The target was the AraC effector-binding domain-containing protein from Pararobbsia.

Target sequence: MDAQHAFELAPPRFEHGPERKIAGFGERYRHGAVEGIPGLWYRFAPLIGKVPHQAGSVTYGVCYGGDETSFDYLAGVEVSSHVGLDETFRTVTLPATEYAVFTHRGHVSGIHQTFEMIWGRWLPESGRQFAQSPMFERYGEAFDPATSSGDVEIWCPLQT

Starting minibinder: MSSSESGLNSPESKKKMRRIRRIVRIAKKNAPEGDLIALFYALPMINQIFPLSPEEGREAYRLLFIE

This is the structural model for those sequences.
């Protein structure tokens, strides 16, 4: 066991997540062409704590709206209402449903290893299927933006 | 129509996998060399676009990362 290197994939926890309204900055990316995502976060970061009706300080990365060529990505925070958001904001609603929640530990550059364990190992062995609602990344208190390191939750909705 | 085998041979699965292969090709063409994170964003999106059987999910993973 290699506890020194911060990357371990614990078994997921299962959680019934509430409906969440997410607001932030969004862009549409062609599949594989996601190099703009760090810049999107850079532009959004100064607004964290200042978004109208912001609920808490947790941030979310959400992939949605995919078709065969492209998809939307949103860098945002939870809000209790969309009232007062100007047209520069985009929104997505995350449904209330059961999730398998995986924790990535370490620097975000290694997050592909967490995805490999989820999709290449856990999912095939689980007897479960993911639902078609959005998968999302949740950056809570255990994540340090200054070092781009810590715990990042990957919320994977489950087919019921 | 009948889907009695591994789940990749049915007409529905064959149509789905052709569309998935198109997405995989686009992702691999656009992704910077060695950028595995860029490729992994395609998996959740494929899952959102199509309902995937376990076999279809494994095949999508293999197409993106094993070649």
């Amino acid at each position: 066991m290699d506890a020194q290197h911060a990357f371990e994939l614990a078994p997921p926890r299962f959680e019934h997540g509430p409906e969440r309204k997410i607001a932030g900055f969004g862009e549409r990316y062609r599949h594989g062409a996601v190099e703009g995502i760090p810049g999107l976060w850079y532009r959004f970061a100064p607004l964290i704590g200042k978004v109208p009706h912001q609920a808490g300080s947790v941030t979310y990365g959400v992939c949605y709206g995919g078709d065969e060529t492209s998809f939307d990505y949103l860098a945002g925070v939870e809000v209790s209402s969309h009232v007062g958001l100007d047209e520069t904001f985009r929104t997505v609603t995350l449904p209330a449903t059961e999730y398998a929640v995986f924790t990535h530990r370490g620097h975000v550059s290694g997050i592909h290893q967490t995805f490999e364990m989820i999709w290449g190992r856990w999912l095939p062995e689980s007897g479960r299927q993911f639902a078609q609602s959005p998968m999302f990344e949740r950056y809570g208190e255990a994540f340090d933006p200054a070092t781009s390191s810590g715990d990042v939750e990957i919320w994977c909705p489950l087919q019921t | 129509m009948s889907s009695s085998e591994s789940g990749l041979n049915s007409p529905e699965s064959k149509k789905k996998m052709r569309r998935i292969r198109r997405i995989v090709r686009i992702a691999k063409k656009n992704a910077p060399e060695g950028d595995l994170i860029a490729l992994f964003y395609a998996l959740p999106m494929i899952n959102q676009i199509f309902p995937l059987s376990p076999e279809e999910g494994r095949e999508a993973y293999r197409l993106l990362f094993i070649e």

All structures and binding outcomes here were predicted by computer, not measured.

## Round 1: R58Q

The first swap put glutamine in place of R58, which lay in the binder's third helix against target P124. Predicted affinity was essentially unchanged, and the starting sequence remained the working design. Q58 still met P124, and binder Y41 added a contact with target F71. The arginine's charge therefore seemed to contribute little.

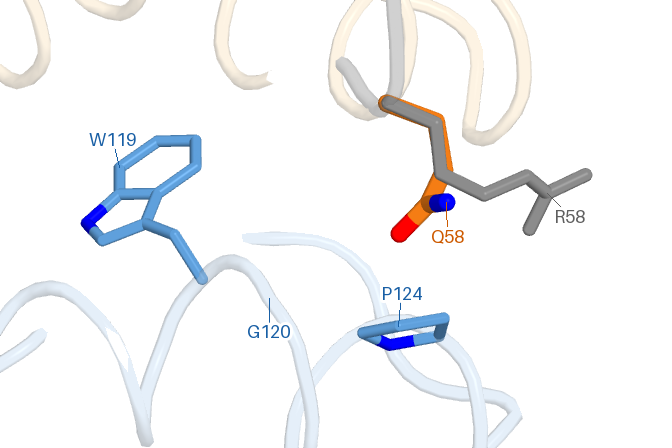
R58Q is shown with the old side chain in gray, the new one in orange and target W119, G120 and P124 in blue. Only one of the repeated predictions is pictured each time, with dashes for its possible hydrogen bonds; only those that persist from model to model count as bonds in the text.

## Round 2: I23K

In the binder's first helix, I23 rested against target H31 and E68. With lysine there, the design was predicted to bind far more weakly, and the swap was dropped. The complex could not be modelled reliably, so there were no new contacts to interpret. Lysine might have looked a natural partner for E68, but the branched, nonpolar isoleucine was probably needed to seat the helix against these target loops.

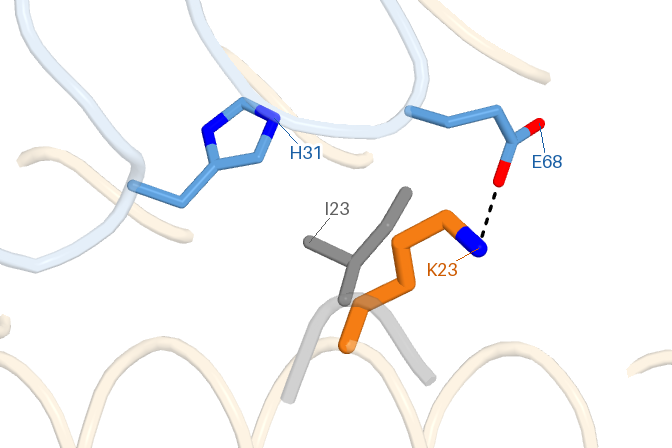
The I23K swap is drawn with target H31 and E68.

## Round 3: A38H

A38, in the binder's second helix, only grazed target G32 and V34 before it was changed to histidine. The variant came out behind in the prediction and was set aside. The ring engaged those residues no more closely. Binder I37 and Y41 gained contacts, but binder I26, N30 and L36 lost theirs with target T69, A33 and H112, respectively, suggesting that the extra bulk shifted the binder.

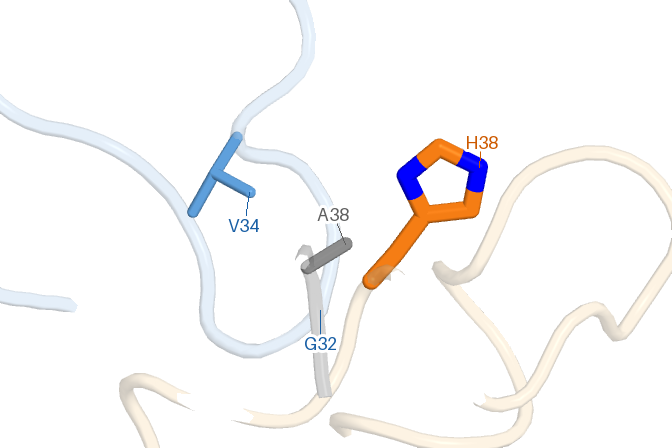
A38H appears beside target G32 and V34.

## Round 4: F50L

Leucine replaced F50, a residue in the loop after the binder's second helix that brushed target E68 and Q132. Predicted affinity was lower, so F50 stayed. L50 kept only a faint contact with Q132, and binder R19 no longer lay against target E68. The phenyl ring may have supported the neighboring interface despite making little contact itself.

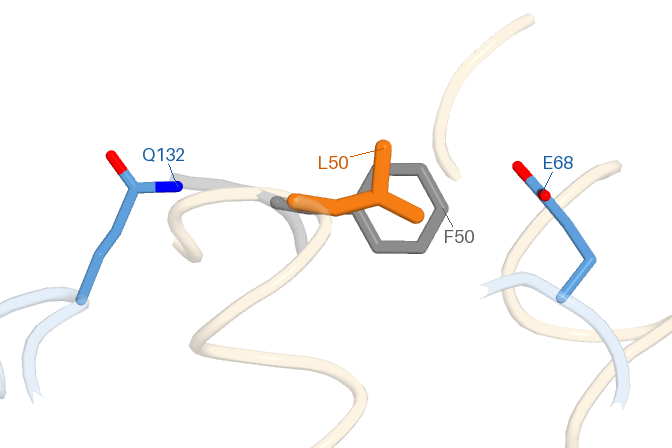
A close-up shows F50L with target E68 and Q132.

## Round 5: F50T

The same phenylalanine, at the edge of target E68 and Q132, was next exchanged for small, polar threonine. This design was predicted to bind worse and was not kept. As with leucine, only the light touch on Q132 survived, and binder R19 lost its packing with target E68. A new hydrogen bond from binder N47 to the backbone of target F130 did not compensate. Both variants pointed to a supporting role for the large ring.

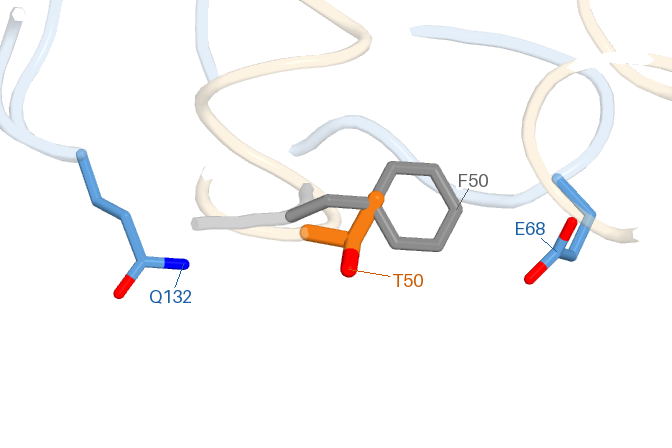
F50T is pictured near target E68 and Q132.

## Round 6: A38L

Binder A38, with its glancing approach to target G32 and V34, became leucine. The swap was predicted to be strongly deleterious, and alanine was retained. L38 made real contact with target V34 and E35, and binder I37 and Y41 picked up partners, but binder L36 parted from target H112, as it had with A38H. Since both a polar ring and an aliphatic chain did poorly, size was the likely problem: added contacts can reflect crowding as well as fit.

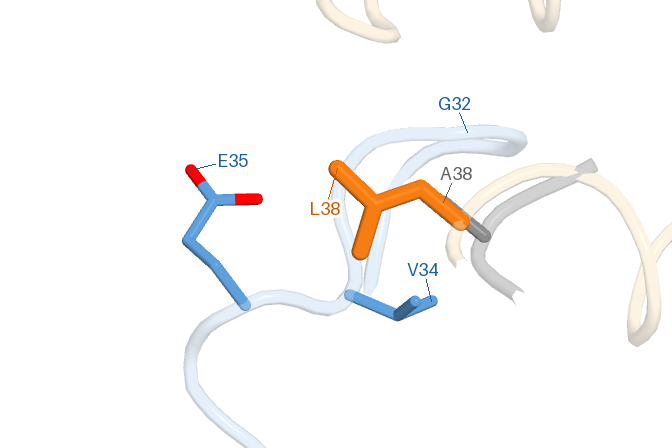
Target G32, V34 and E35 are drawn around A38L.

## Round 7: A27V

A27 in the binder's first helix sat against target H31, and valine added two methyl groups at that spot. The variant came out far behind in the prediction and was discarded. V27 reached target G32 as well as H31, while binder I26 lost target T69. The branched side chain probably wedged the helix away from a surface that alanine let it approach closely.

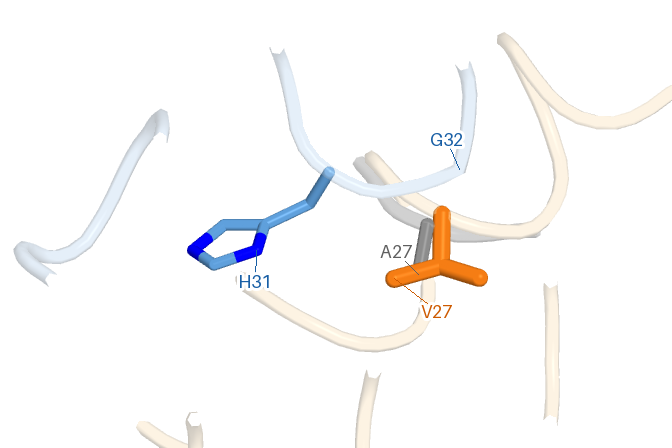
A27V is shown next to target H31 and G32.

## Round 8: I37L

The binder's I37, early in the second helix, touched target S109 and was swapped for its isomer leucine. The result was predicted to bind more tightly and became the working design. L37 left S109 and settled against target I111 and F115. Moving the branch one carbon outward apparently let the side chain reach a more hydrophobic patch, although leucine's greater preference for helices may also have helped.

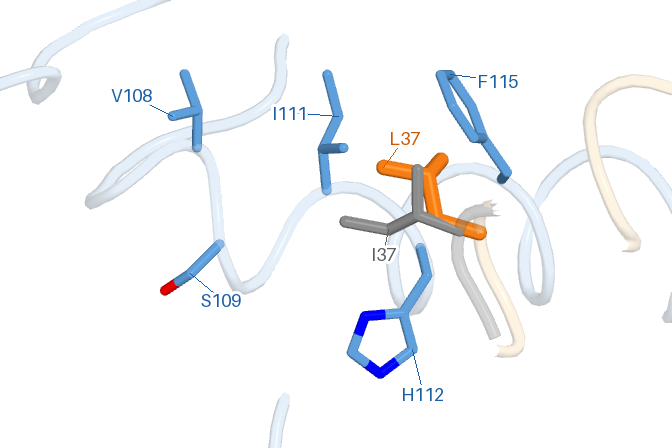
I37L is displayed among target V108, S109, I111, H112 and F115.

## Round 9: I26R

On the design now carrying L37, arginine replaced I26, a first-helix residue that leaned on target T69. Predicted affinity was lower, and isoleucine was kept. R26 preserved the T69 contact and added a hydrogen bond to the backbone of target E68, so the contacts did not explain the decline. One possibility was the cost of placing another positive charge near binder R19 and R22.

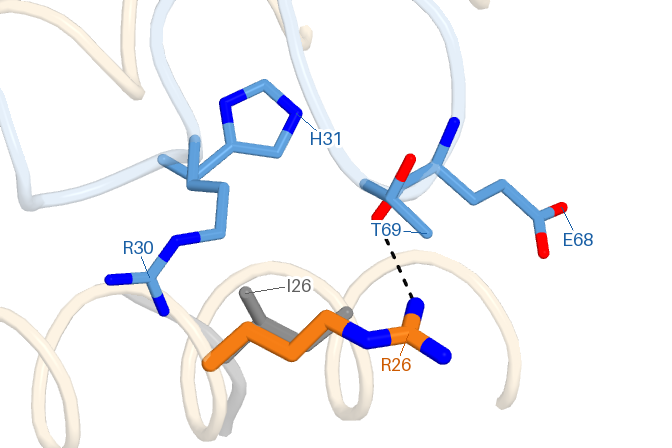
This view shows I26R with target R30, H31, E68 and T69.

## Round 10: F40A

F40 in the binder's second helix lay against target F115 and W119, and alanine removed its ring. The swap was predicted to be neutral, leaving the working design as it was. A40 contacted target H112 and F115, while its neighbors traded partners. Binder Y41 gained target F115 and a hydrogen bond to target E137, whereas binder L37 went from F115 to H112 and binder M45 and N47 lost some packing. These rearrangements may have offset one another, or the ring may have contributed little.

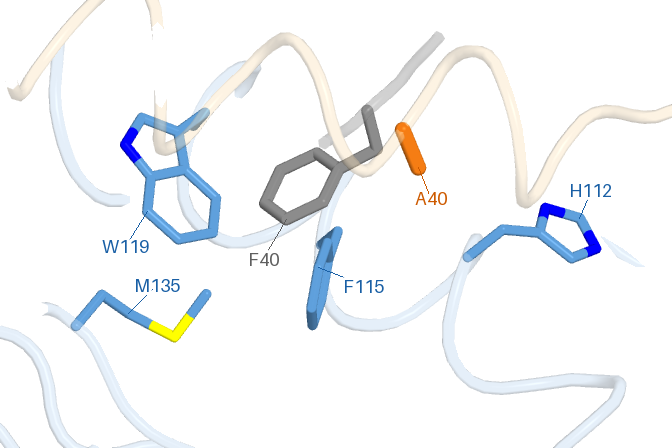
F40A is drawn alongside target H112, F115, W119 and M135.

## Round 11: A27R

Binder A27, whose methyl group met target H31, was changed to long, charged arginine. The design was predicted to bind much worse and went no further. No trustworthy bound arrangement emerged. Taken with A27V, the result suggested that this position had too little room for a larger side chain, whether nonpolar or charged.

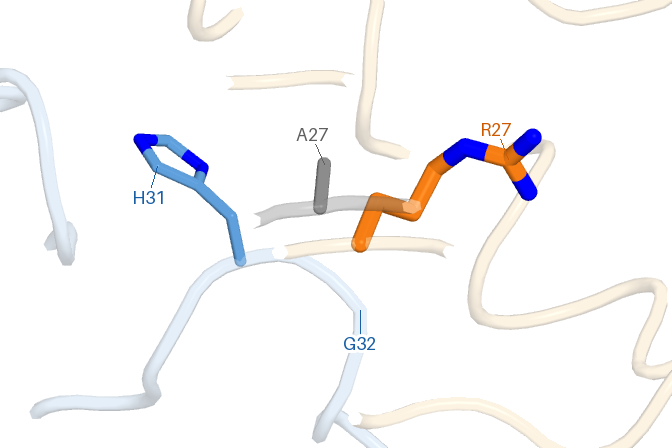
Target H31 and G32 accompany A27R in this close-up.

## Round 12: Q48M

Near the end of the binder's second helix, Q48 hydrogen-bonded to the backbone of target C63, touched target S133 and bonded through its own backbone to target Q132. Methionine in its place was predicted to be deleterious and was not adopted. M48 kept the backbone bond and lay against target Y64, Q132, S133 and P134, while binder Y41 bonded to target E137. The bond to C63 was gone, however, and broader packing apparently could not replace an amide that satisfied the target's polar backbone.

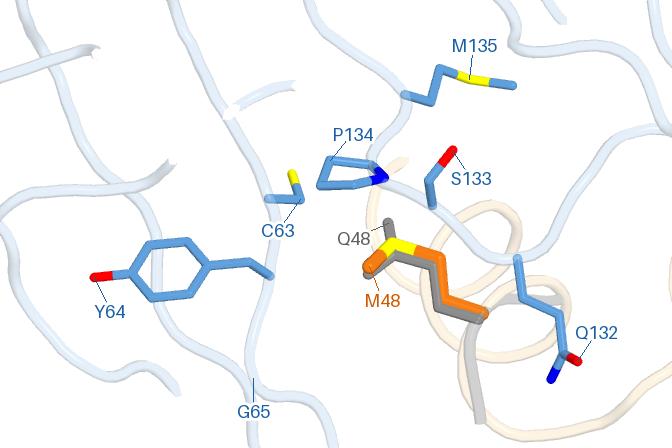
Q48M is shown with target C63, Y64, G65, Q132, S133, P134 and M135.

## Round 13: P44M

P44, in the middle of the binder's second helix, contacted only target M135 and was replaced by methionine. This variant came out ahead in the prediction, so M44 joined L37 in the working design. The longer side chain reached target C63 and F115 while keeping M135. It probably filled a hydrophobic space, and removing a mid-helix proline may also have steadied the backbone. Binder Y41 gained target F115 and the hydrogen bond to target E137, but that bond had also appeared with F40A and Q48M without a net benefit.

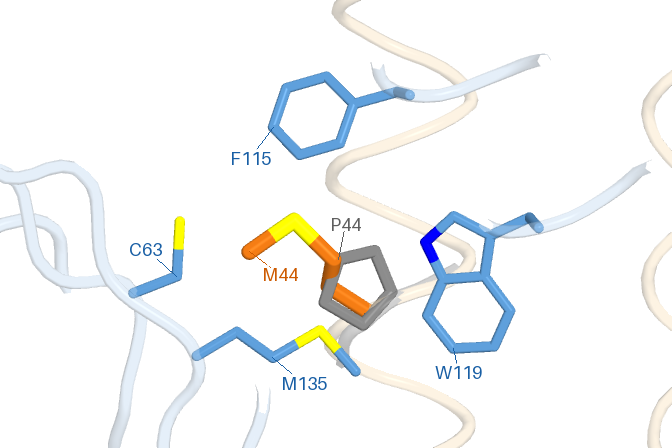
P44M appears with target C63, F115, W119 and M135.

## Round 14: L37T

Smaller, more polar threonine took the place of binder L37, which nestled against target I111 and F115. The two designs came out about level in the prediction, and leucine stayed. T37 only skimmed target I111, H112 and F115, so close packing here was not essential in this design. With binder M44 and Y41 now covering F115, leucine may have mattered less than when it was introduced.

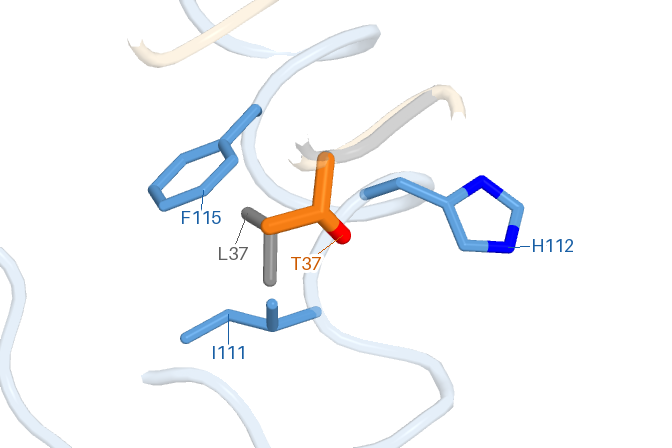
L37T is pictured beside target I111, H112 and F115.

## Round 15: F40V

Binder F40, by now in contact with target H112, F115, E116 and W119, was trimmed to valine. Predicted affinity hardly moved, and the swap was not carried forward. V40 held only H112 and F115; elsewhere, binder F65 gained target E116 and binder Y41 lost target F115. As with alanine, the ring's wider reach seemed dispensable.

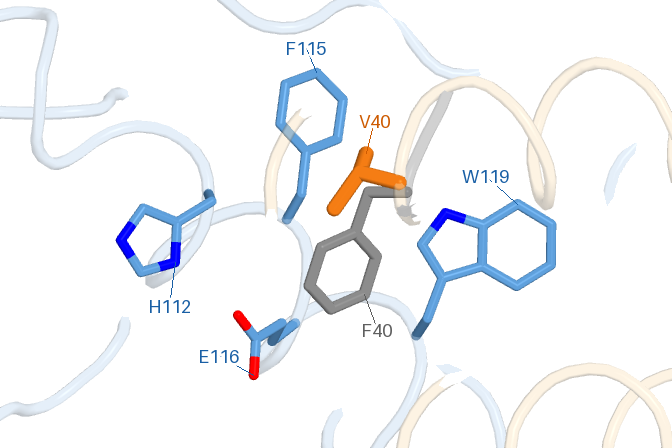
The F40V swap is seen with target H112, F115, E116 and W119.

## Round 16: F40Y

Tyrosine added a hydroxyl to binder F40, whose ring faced target H112, F115, E116 and W119. The design was predicted to bind about equally well, so phenylalanine remained. Y40 kept all of those partners except H112 and formed no new hydrogen bond to the target. Together with alanine and valine, it suggested a tolerant position.

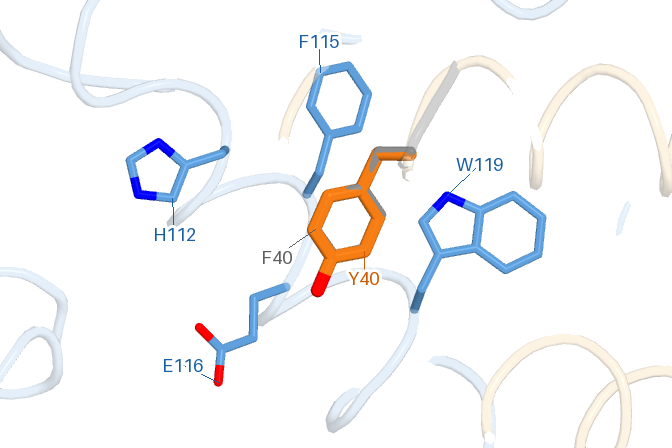
Target H112, F115, E116 and W119 are shown around F40Y.

## The resulting design

The best design overall carried I37L+P44M and was predicted to bind far more tightly than the starting minibinder, with a confidently modelled interface.

Final sequence: MSSSESGLNSPESKKKMRRIRRIVRIAKKNAPEGDLLALFYALMMINQIFPLSPEEGREAYRLLFIE

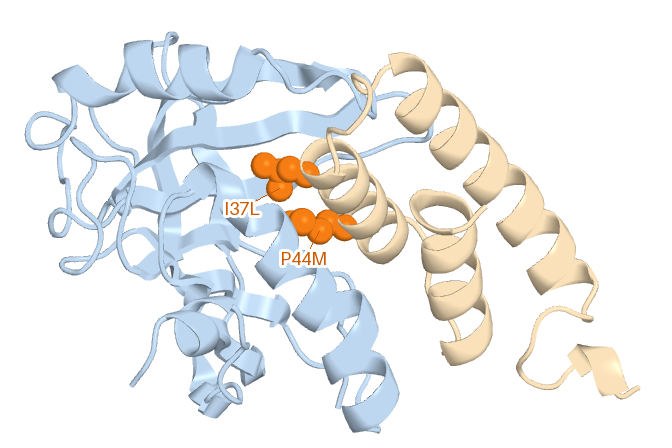
The whole final complex shows the target in pale blue and the binder in pale orange, with the I37L+P44M side chains as orange spheres.

## What the predictions favored

The predictions favored a second helix that presented hydrophobic side chains to target C63, I111, F115 and M135. On the binder, methionine was preferred to proline at position 44 and leucine to isoleucine at 37, though threonine served about as well at 37 once M44 was present. Binder Y41 and M45 made broad contacts, and binder R19 and R22 formed salt bridges with target E68, but none of these was varied, so their importance was only inferred. Binder position 40 accepted both small and aromatic residues.

Around that core, the favored binder kept nonpolar isoleucines at 23 and 26, alanines at 27 and 38 beside the target loop from H31 to V34, a glutamine at 48 to bond with the backbone of target C63, and a phenylalanine at 50. The changes to avoid were positive charge at 23, 26 or 27, added bulk at 27 or 38, loss of the amide at 48 and a smaller side chain at 50. Several such swaps added contacts yet lowered predicted affinity, so extra reach appeared to pay only where the target had room and matching chemistry.